Researcher: The starting design is an 88-residue minibinder against 6-carboxy-5,6,7,8-tetrahydropterin synthase from Bacteria candidate phyla.

Target: MAYSTRRFTFSAGHHYRVAAWSEDENQRVFGRLTVPHGHNYTLDVTVRGRVDRATGMVIDLAELKRIVNECVVERFDHADLNADPLFRGRVPTTENLAIVAWDLLAAKLGVERLWQVRVWEDATLFVDYRGGGEPQADEWARGDDRRGEATPRARR

Starting binder: MKKIEKVELENPTAEEIEALVKEMLKELLNPKGDGLFVDLKSEDDEVLKTVMFIADDSPETIKEKVSDLDIDSDGAEFAEIIITRVKR

Here is the predicted structure of the unmutated complex.
Amino acid sequence: MAYSTRRFTFSAGHHYRVAAWSEDENQRVFGRLTVPHGHNYTLDVTVRGRVDRATGMVIDLAELKRIVNECVVERFDHADLNADPLFRGRVPTTENLAIVAWDLLAAKLGVERLWQVRVWEDATLFVDYRGGGEPQADEWARGDDRRGEATPRARR
Amino acid sequence: MKKIEKVELENPTAEEIEALVKEMLKELLNPKGDGLFVDLKSEDDEVLKTVMFIADDSPETIKEKVSDLDIDSDGAEFAEIIITRVKR
């Protein structure tokens, strides 16, 4: 089993706001983050698998590059994240960007291959996400009725 | 799909960036989907910093955002102003 990481960059804009909060509450909690602004993001995508005996690779790197560019980089590069439907009802934080990027990539690569996304907001701040999430409290309490609907997600 | 339009300024002043941003904000076709960005770039075309502007930014906010760009930072050579339009 080997783990292979490829790095991508894009620049995007955002601001932080919770629609259910008053303007005063948003200002108190987020301060300057309520003002639309930009970041130069770095995205590290890590895949895993057996090293193919013929090729010596975990994955076709050109295919990985194409998938990540098409699904994530080209979608968000020089775009306002708040305007994207994938951020409807989500504050476009580094954490939520990592989750959104994971979901887009997992749909193409499969969770067997996709190990981790790392999103850097700048050189000093990154978030790692390995898929999955905490089960909703009601999902956890419902038992086996939810087994067929359960999606394996790594914990934060 | 996105459509990207770019204007590049070599060795810009803050006043030049502010003036051009104000002019280009008038040209946003879909203020809820289109974005106006300024990238501060190195001689090697590396993006050093990005600031986003919206149609509702006041003149004071534009001035503050240009100040945040820090155009005098080490390695900064160019500013590139980018309009990203969401098709239809």

How does it sit?

Modeller: Every structure and binding effect here is computed rather than measured. The binder lays its strands against the target. Its Phe37 rests on target Ala12, Gly13, His78 and Ala79, while its Asp39, Ile82 and Thr84 also gather around that histidine. Binder Met52, Ile54 and Lys65 meet the target's Pro36 loop. Binder Lys2 and Thr50 add hydrogen bonds, and binder Asp68 forms a salt bridge with target Arg32.

Researcher: The first binder mutant is p.Lys32Phe with p.Asp39Tyr. Lys32 grazes target Ala83, and Asp39 hydrogen-bonds to target His78. Is predicted binding weaker?

Modeller: Yes, far weaker, with no reliable pose. Tyrosine may be too bulky to replace a short carboxylate beside the histidine, though either swap could be responsible.

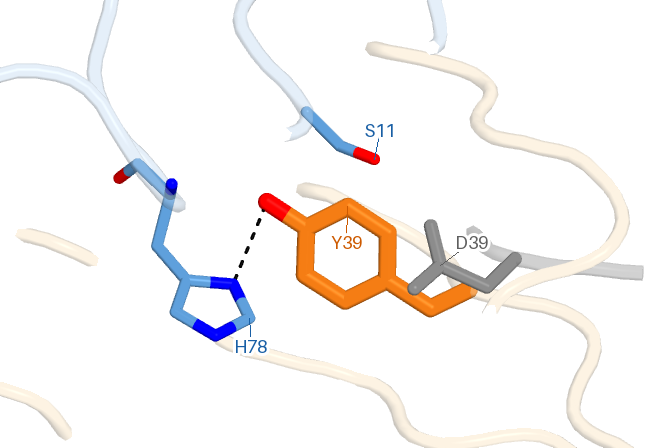
The p.Asp39Tyr swap near target Ser11 and His78, with the old side chain gray, the new one orange and target residues blue. Throughout, dashed lines are the polar contacts of just the one model drawn; the text follows the consensus of the predictions, so the two can differ.

Researcher: Binder Thr50 hydrogen-bonds to target Ser11 and Asn40, and binder Lys65 to the backbone of target Pro36. Any binding penalty from p.Thr50Ser with p.Lys65Ile?

Modeller: Yes, a large predicted penalty, and the placement becomes uncertain. Serine keeps the hydroxyl but lacks threonine's methyl, while isoleucine's side chain cannot donate a hydrogen bond. Either loss might matter.

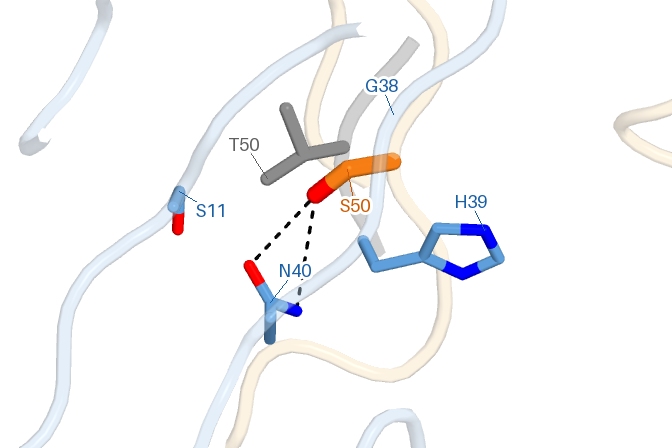
The p.Thr50Ser swap beside target Ser11, Gly38, His39 and Asn40.

Researcher: Is p.Phe37Gln with p.Asp39Thr harmful or helpful? Both original residues lie against target His78.

Modeller: Very harmful, by prediction, leaving no dependable complex. Removing the aromatic ring and the carboxylate together probably dismantles the histidine's seat.

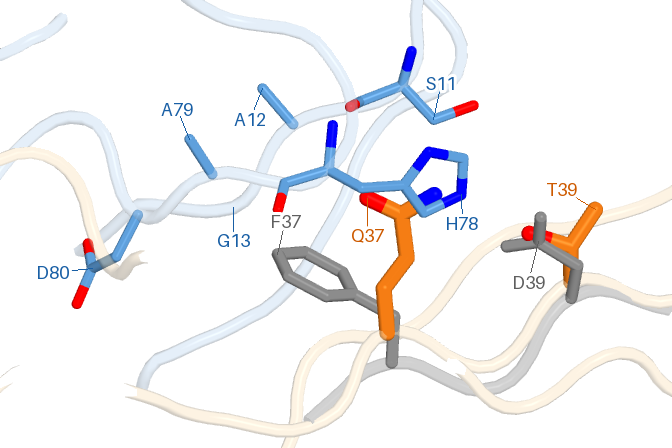
The p.Phe37Gln and p.Asp39Thr swaps overlaid on the earlier pose, near target Ala12, Gly13, His78 and Ala79.

Researcher: Binder Phe37 also covers target Ala12 and Gly13, and binder Thr50 leans on target Ser11. Does p.Phe37Ser with p.Thr50Tyr weaken binding?

Modeller: Yes, greatly in the prediction, and no clear pose emerges. Serine may leave the ring's patch uncovered, while tyrosine may crowd threonine's site.

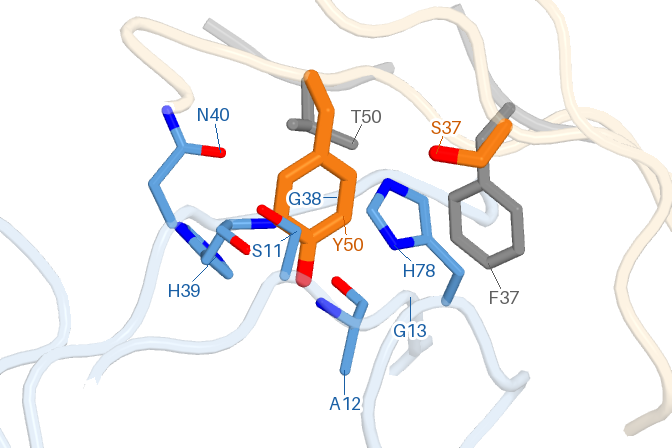
The p.Thr50Tyr and p.Phe37Ser swaps overlaid on the earlier pose, near target Ser11, Gly13, Asn40 and His78.

Researcher: Any penalty from p.Thr50Val with p.Pro59Gly? Thr50 bonds to target Ser11 and Asn40, while Pro59, in the second helix, has no lasting target contact.

Modeller: Yes, a heavy computed penalty, without a trustworthy pose. Valine mimics threonine's shape but lacks its hydroxyl, which may be the cause, although glycine could also loosen the helix.

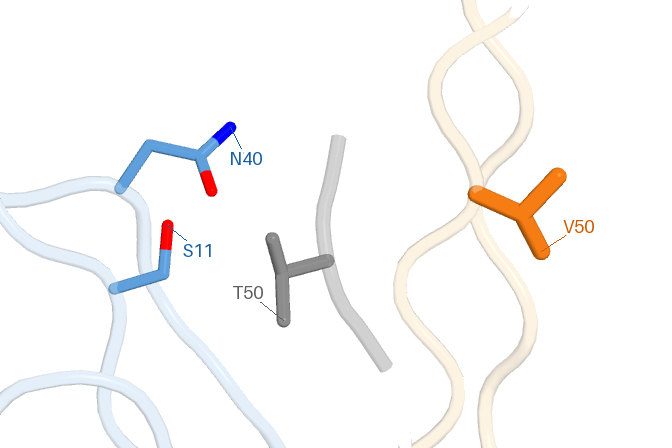
The p.Thr50Val swap overlaid on the earlier pose, with target Ser11 and Asn40.

Researcher: Binder Asp39 bonds to target His78, and binder Val47, in a loop, brushes target Ser11 and Asn40. Is p.Asp39Ile with p.Val47Leu harmful or helpful?

Modeller: Very harmful, apparently, with no convincing modelled fit. Isoleucine cannot reproduce aspartate's hydrogen bond, a plausible cause, though leucine's share is unknown.

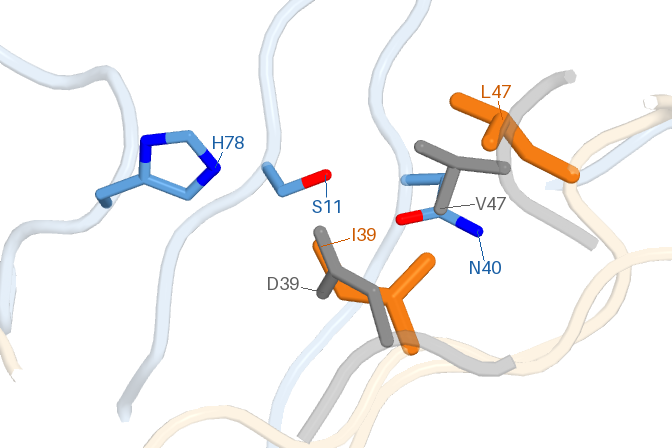
The p.Val47Leu and p.Asp39Ile swaps with target Ser11, Asn40 and His78.

Researcher: Does p.Asp39Thr with p.Thr84Phe make a weaker binder? Both original residues hydrogen-bond to target His78, Thr84 to its backbone.

Modeller: Yes, far weaker is the prediction, and the pose is unresolved. Phenylalanine has no hydroxyl and threonine no charge, so the polar grip on that histidine probably suffers.

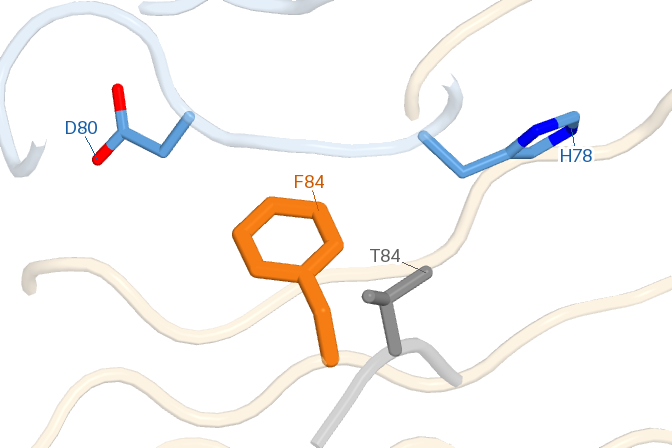
The p.Thr84Phe swap beside target His78 and Asp80.

Researcher: Binder Lys32 skims target Ala83, and binder Lys65 bonds to target Pro36. Any penalty from p.Lys32Val with p.Lys65Tyr?

Modeller: Yes, a predicted penalty, and the binder sits differently. Its Tyr65 hydrogen-bonds to target Asp77 and presses against that residue and target His78, while its Val32 grazes target Gly38. These contacts apparently fail to compensate for the original arrangement.

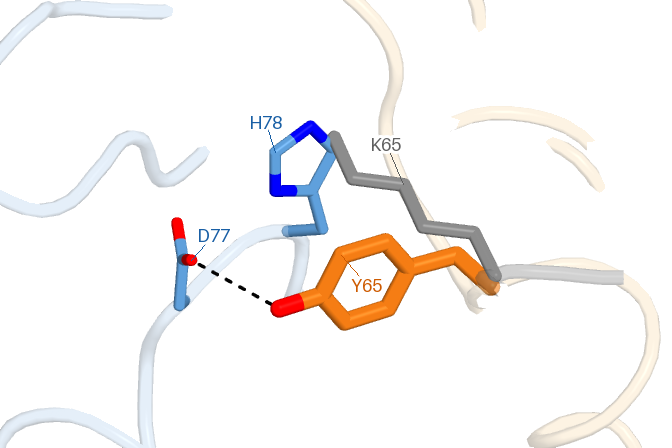
The p.Lys65Tyr swap with target Asp77 and His78, the old binder overlaid on the new pose.

Researcher: Binder Lys2 bonds to the backbone of target Glu74 and Asp77, while binder Lys49 just reaches target Asn40. Is p.Lys2Ile with p.Lys49Val harmful or helpful?

Modeller: Strongly harmful, as computed, with no assured placement. Lysine's amine suits exposed backbone carbonyls near a helix end, so losing it at position 2 is the likelier cause.

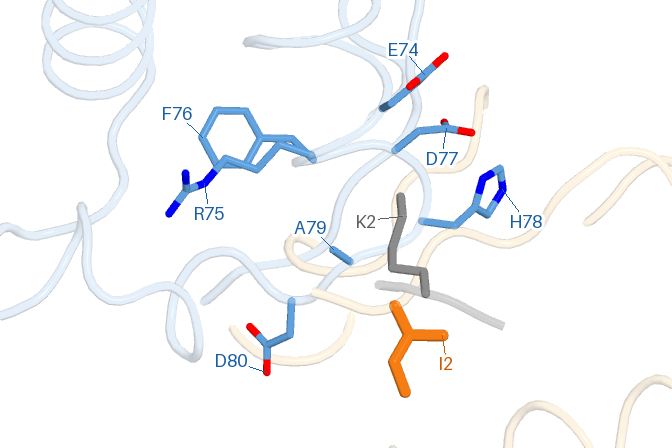
The p.Lys2Ile swap overlaid on the earlier pose, beside target Glu74 through Asp80.

Researcher: Is binding weaker with p.Lys65Tyr and p.Ile82Val? Lys65 holds the backbone of target Pro36, and Ile82 rests against target His78.

Modeller: Yes, it is expected to be much weaker, and no pose is credible. Tyrosine may not replace lysine's flexible reach, and valine offers the histidine less surface.

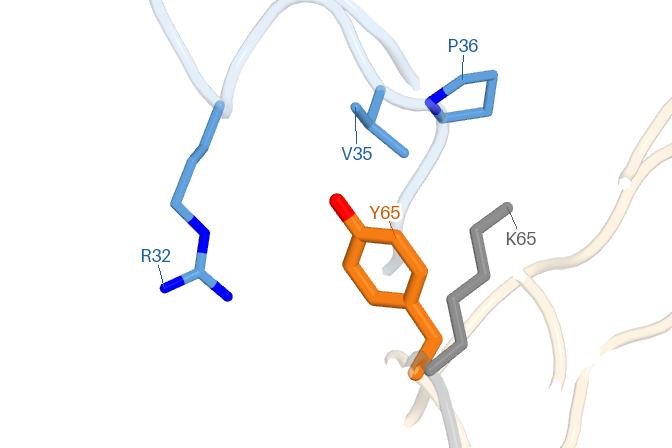
The p.Lys65Tyr swap overlaid on the earlier pose, with target Arg32, Val35 and Pro36.

Researcher: Binder Leu29, in a loop, makes no stable target contact. Binder Met52, on the third strand, nestles against target Gly13, Pro36, His37 and Asp80. Any penalty from p.Leu29Asn with p.Met52Phe?

Modeller: None; it's a large predicted bonus, and both swaps enter the best design so far. Binder Phe52 meets the same residues, and Asn29 stays off the interface. A rigid, flat ring may fit the glycine, proline and histidine surfaces better than flexible methionine.

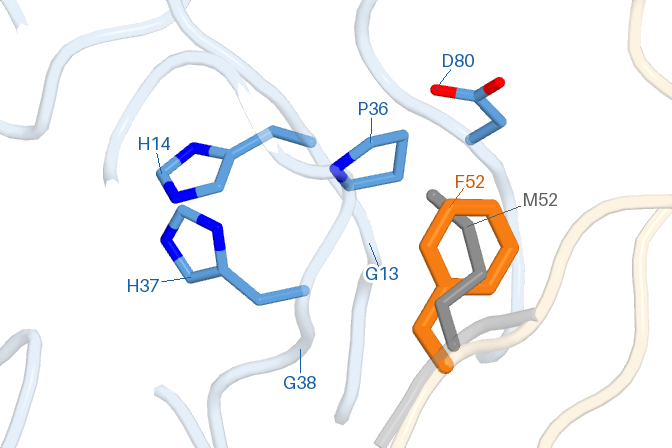
The p.Met52Phe swap among target Gly13, Pro36, His37 and Asp80.

Researcher: On that design, is p.Phe52Met with p.Glu80Met harmful or helpful? Phe52 covers that patch, while binder Glu80 has no regular target partner.

Modeller: Harmful, the prediction says. Binder Met52 misses target His37, and binder Lys2 loses a bond it had acquired to the backbone of target Arg75, although binder Val47 now meets target Asn40. This supports the ring's value, but the second swap prevents a clean attribution.

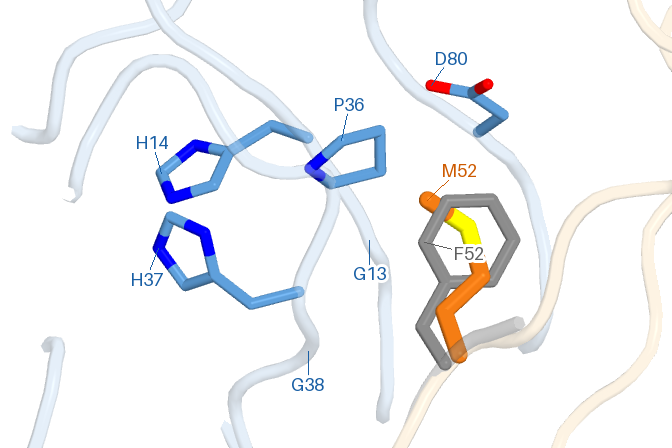
The p.Phe52Met swap among target Gly13, Pro36, His37 and Asp80.

Researcher: Does p.Lys2Val with p.Asp39Leu weaken the best design so far? There, Lys2 bonds to the backbone of target Glu74, Arg75 and Asp77, and Asp39 to target His78.

Modeller: Yes, predicted binding falls sharply, and the pose is in doubt. Neither new side chain can hydrogen-bond, which probably releases both anchors.

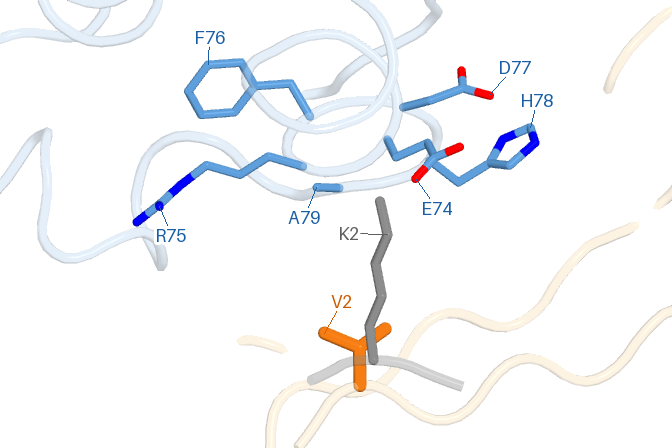
The p.Lys2Val swap beside target Glu74 through Ala79.

Researcher: Any penalty from p.Glu43Lys, in a loop, with p.Val51Gly, on the third strand? Neither original residue consistently touches the target.

Modeller: None; it's a computed bonus, so both join the best design so far. The new residues also lack steady target contact, but binder Asp68 regains the starting design's salt bridge with target Arg32. The effect may be indirect; the contacts don't explain how it arises.

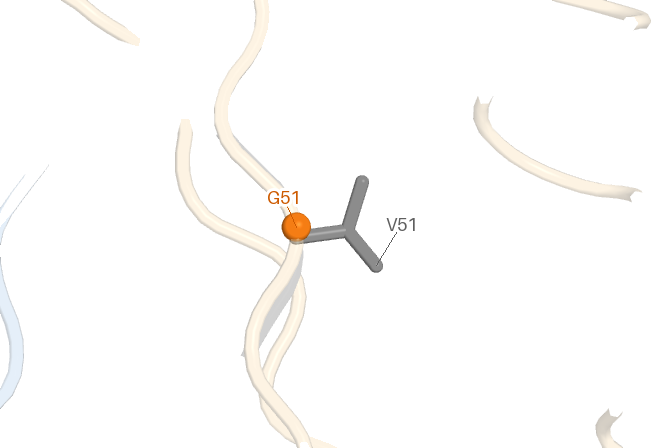
The p.Val51Gly swap, with no target residue close enough to draw.

Researcher: Binder Ile54 leans on target Pro36, and binder Lys65 bonds to that proline's backbone. Is p.Ile54Ala with p.Lys65Arg harmful or helpful?

Modeller: Harmful, as modelled. Ala54 still touches the proline, and Arg65 bonds to the backbone of target Arg32 and Pro36 while lying against target Val35 and His37. Binder Glu64 gains a salt bridge with target Arg32, but binder Thr50 loses its bonds to target Asn40. The two arginines sit close, so charge repulsion, or alanine's smaller surface, may outweigh the additions.

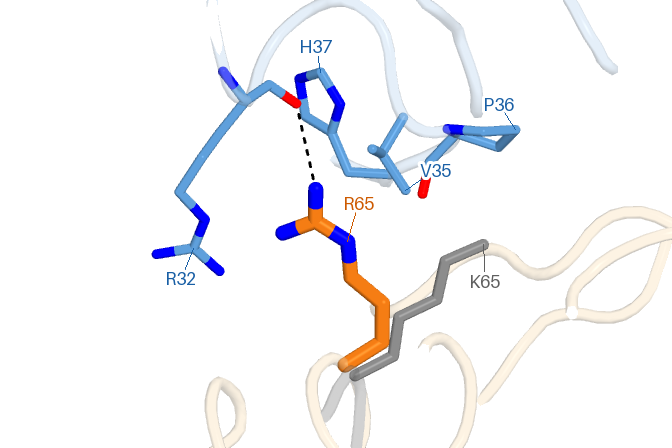
The p.Lys65Arg swap with target Arg32, Val35, Pro36 and His37.

Researcher: Is the binder weaker with p.Ile54Val and p.Glu77Val? Ile54 contacts target Pro36, while Glu77, on the fourth strand, has no persistent target contact.

Modeller: Not weaker, just about equivalent in the prediction, and neither swap is kept. Val54 still meets the proline, so a smaller branched side chain seems adequate. Binder Val47 gains contact with target Asn40 while binder Thr50 loses its bonds there, suggesting those particular bonds are dispensable.

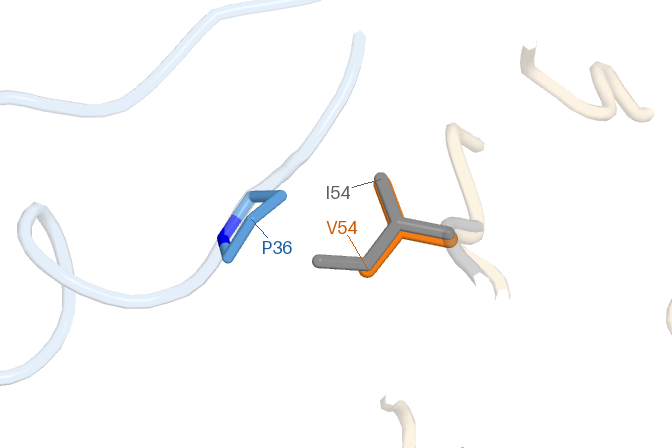
The p.Ile54Val swap beside target Pro36.

Researcher: Any penalty from p.Lys2Met with p.Asp39Asn? Lys2 holds the backbone of target Glu74, Arg75 and Asp77, and Asp39 bonds to and rests on target His78.

Modeller: Yes, a large predicted one. Met2 only brushes target Asp77 and His78, and Asn39 keeps the hydrogen bond but loses the packing. Binder Thr50 trades its bonds to target Asn40 for packing against target His39 and Asn40. The missing amine may explain much of this, though aspartate's charge could matter too.

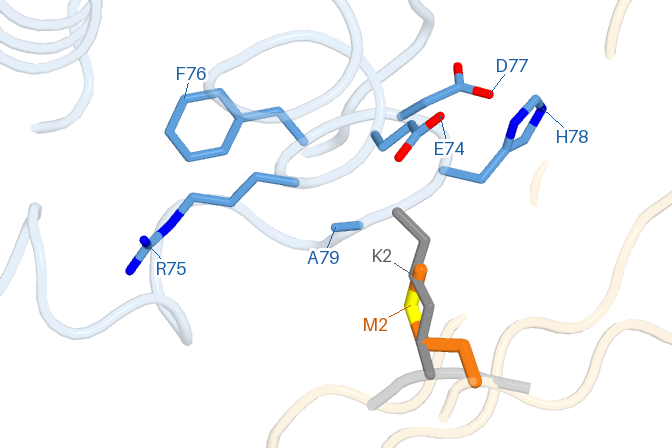
The p.Lys2Met swap beside target Glu74 through Ala79.

Researcher: Which design is best overall?

Modeller: The one carrying p.Leu29Asn, p.Glu43Lys, p.Val51Gly and p.Met52Phe. It is predicted to be far better than the start, with a confidently modelled interface.

Final binder: MKKIEKVELENPTAEEIEALVKEMLKELNNPKGDGLFVDLKSKDDEVLKTGFFIADDSPETIKEKVSDLDIDSDGAEFAEIIITRVKR

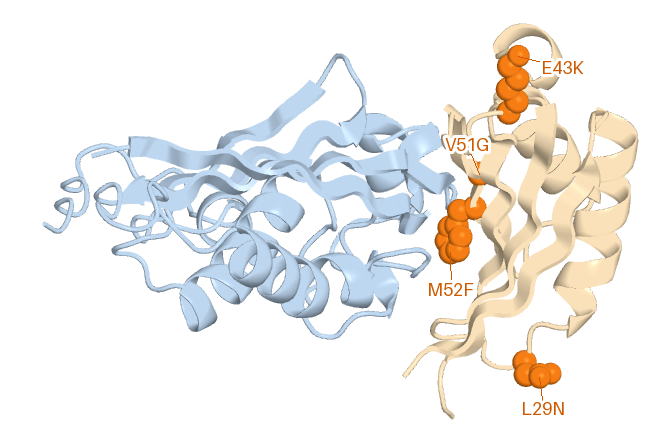
The final complex, with the target pale blue, the binder pale orange and side chains that differ from the start as orange spheres.

Researcher: What does this target want from a binder?

Modeller: The swaps come in pairs, so individual preferences are inferences. The predictions favor surrounding target His78 with an aromatic ring at binder position 37, aspartate at 39, isoleucine at 82 and threonine at 84. Against the target's Pro36 loop, they favor phenylalanine at binder position 52, isoleucine or valine at 54 and lysine at 65, with aspartate at 68 facing target Arg32. They also favor keeping binder Lys2 for the backbone of target Glu74, Arg75 and Asp77, and binder Thr50 for target Ser11. They argue against making these polar anchors greasy or bulky, removing the rings at 37 or 52, and assuming that similar residues, such as asparagine at 39, serine at 50 or arginine at 65, are safe substitutes.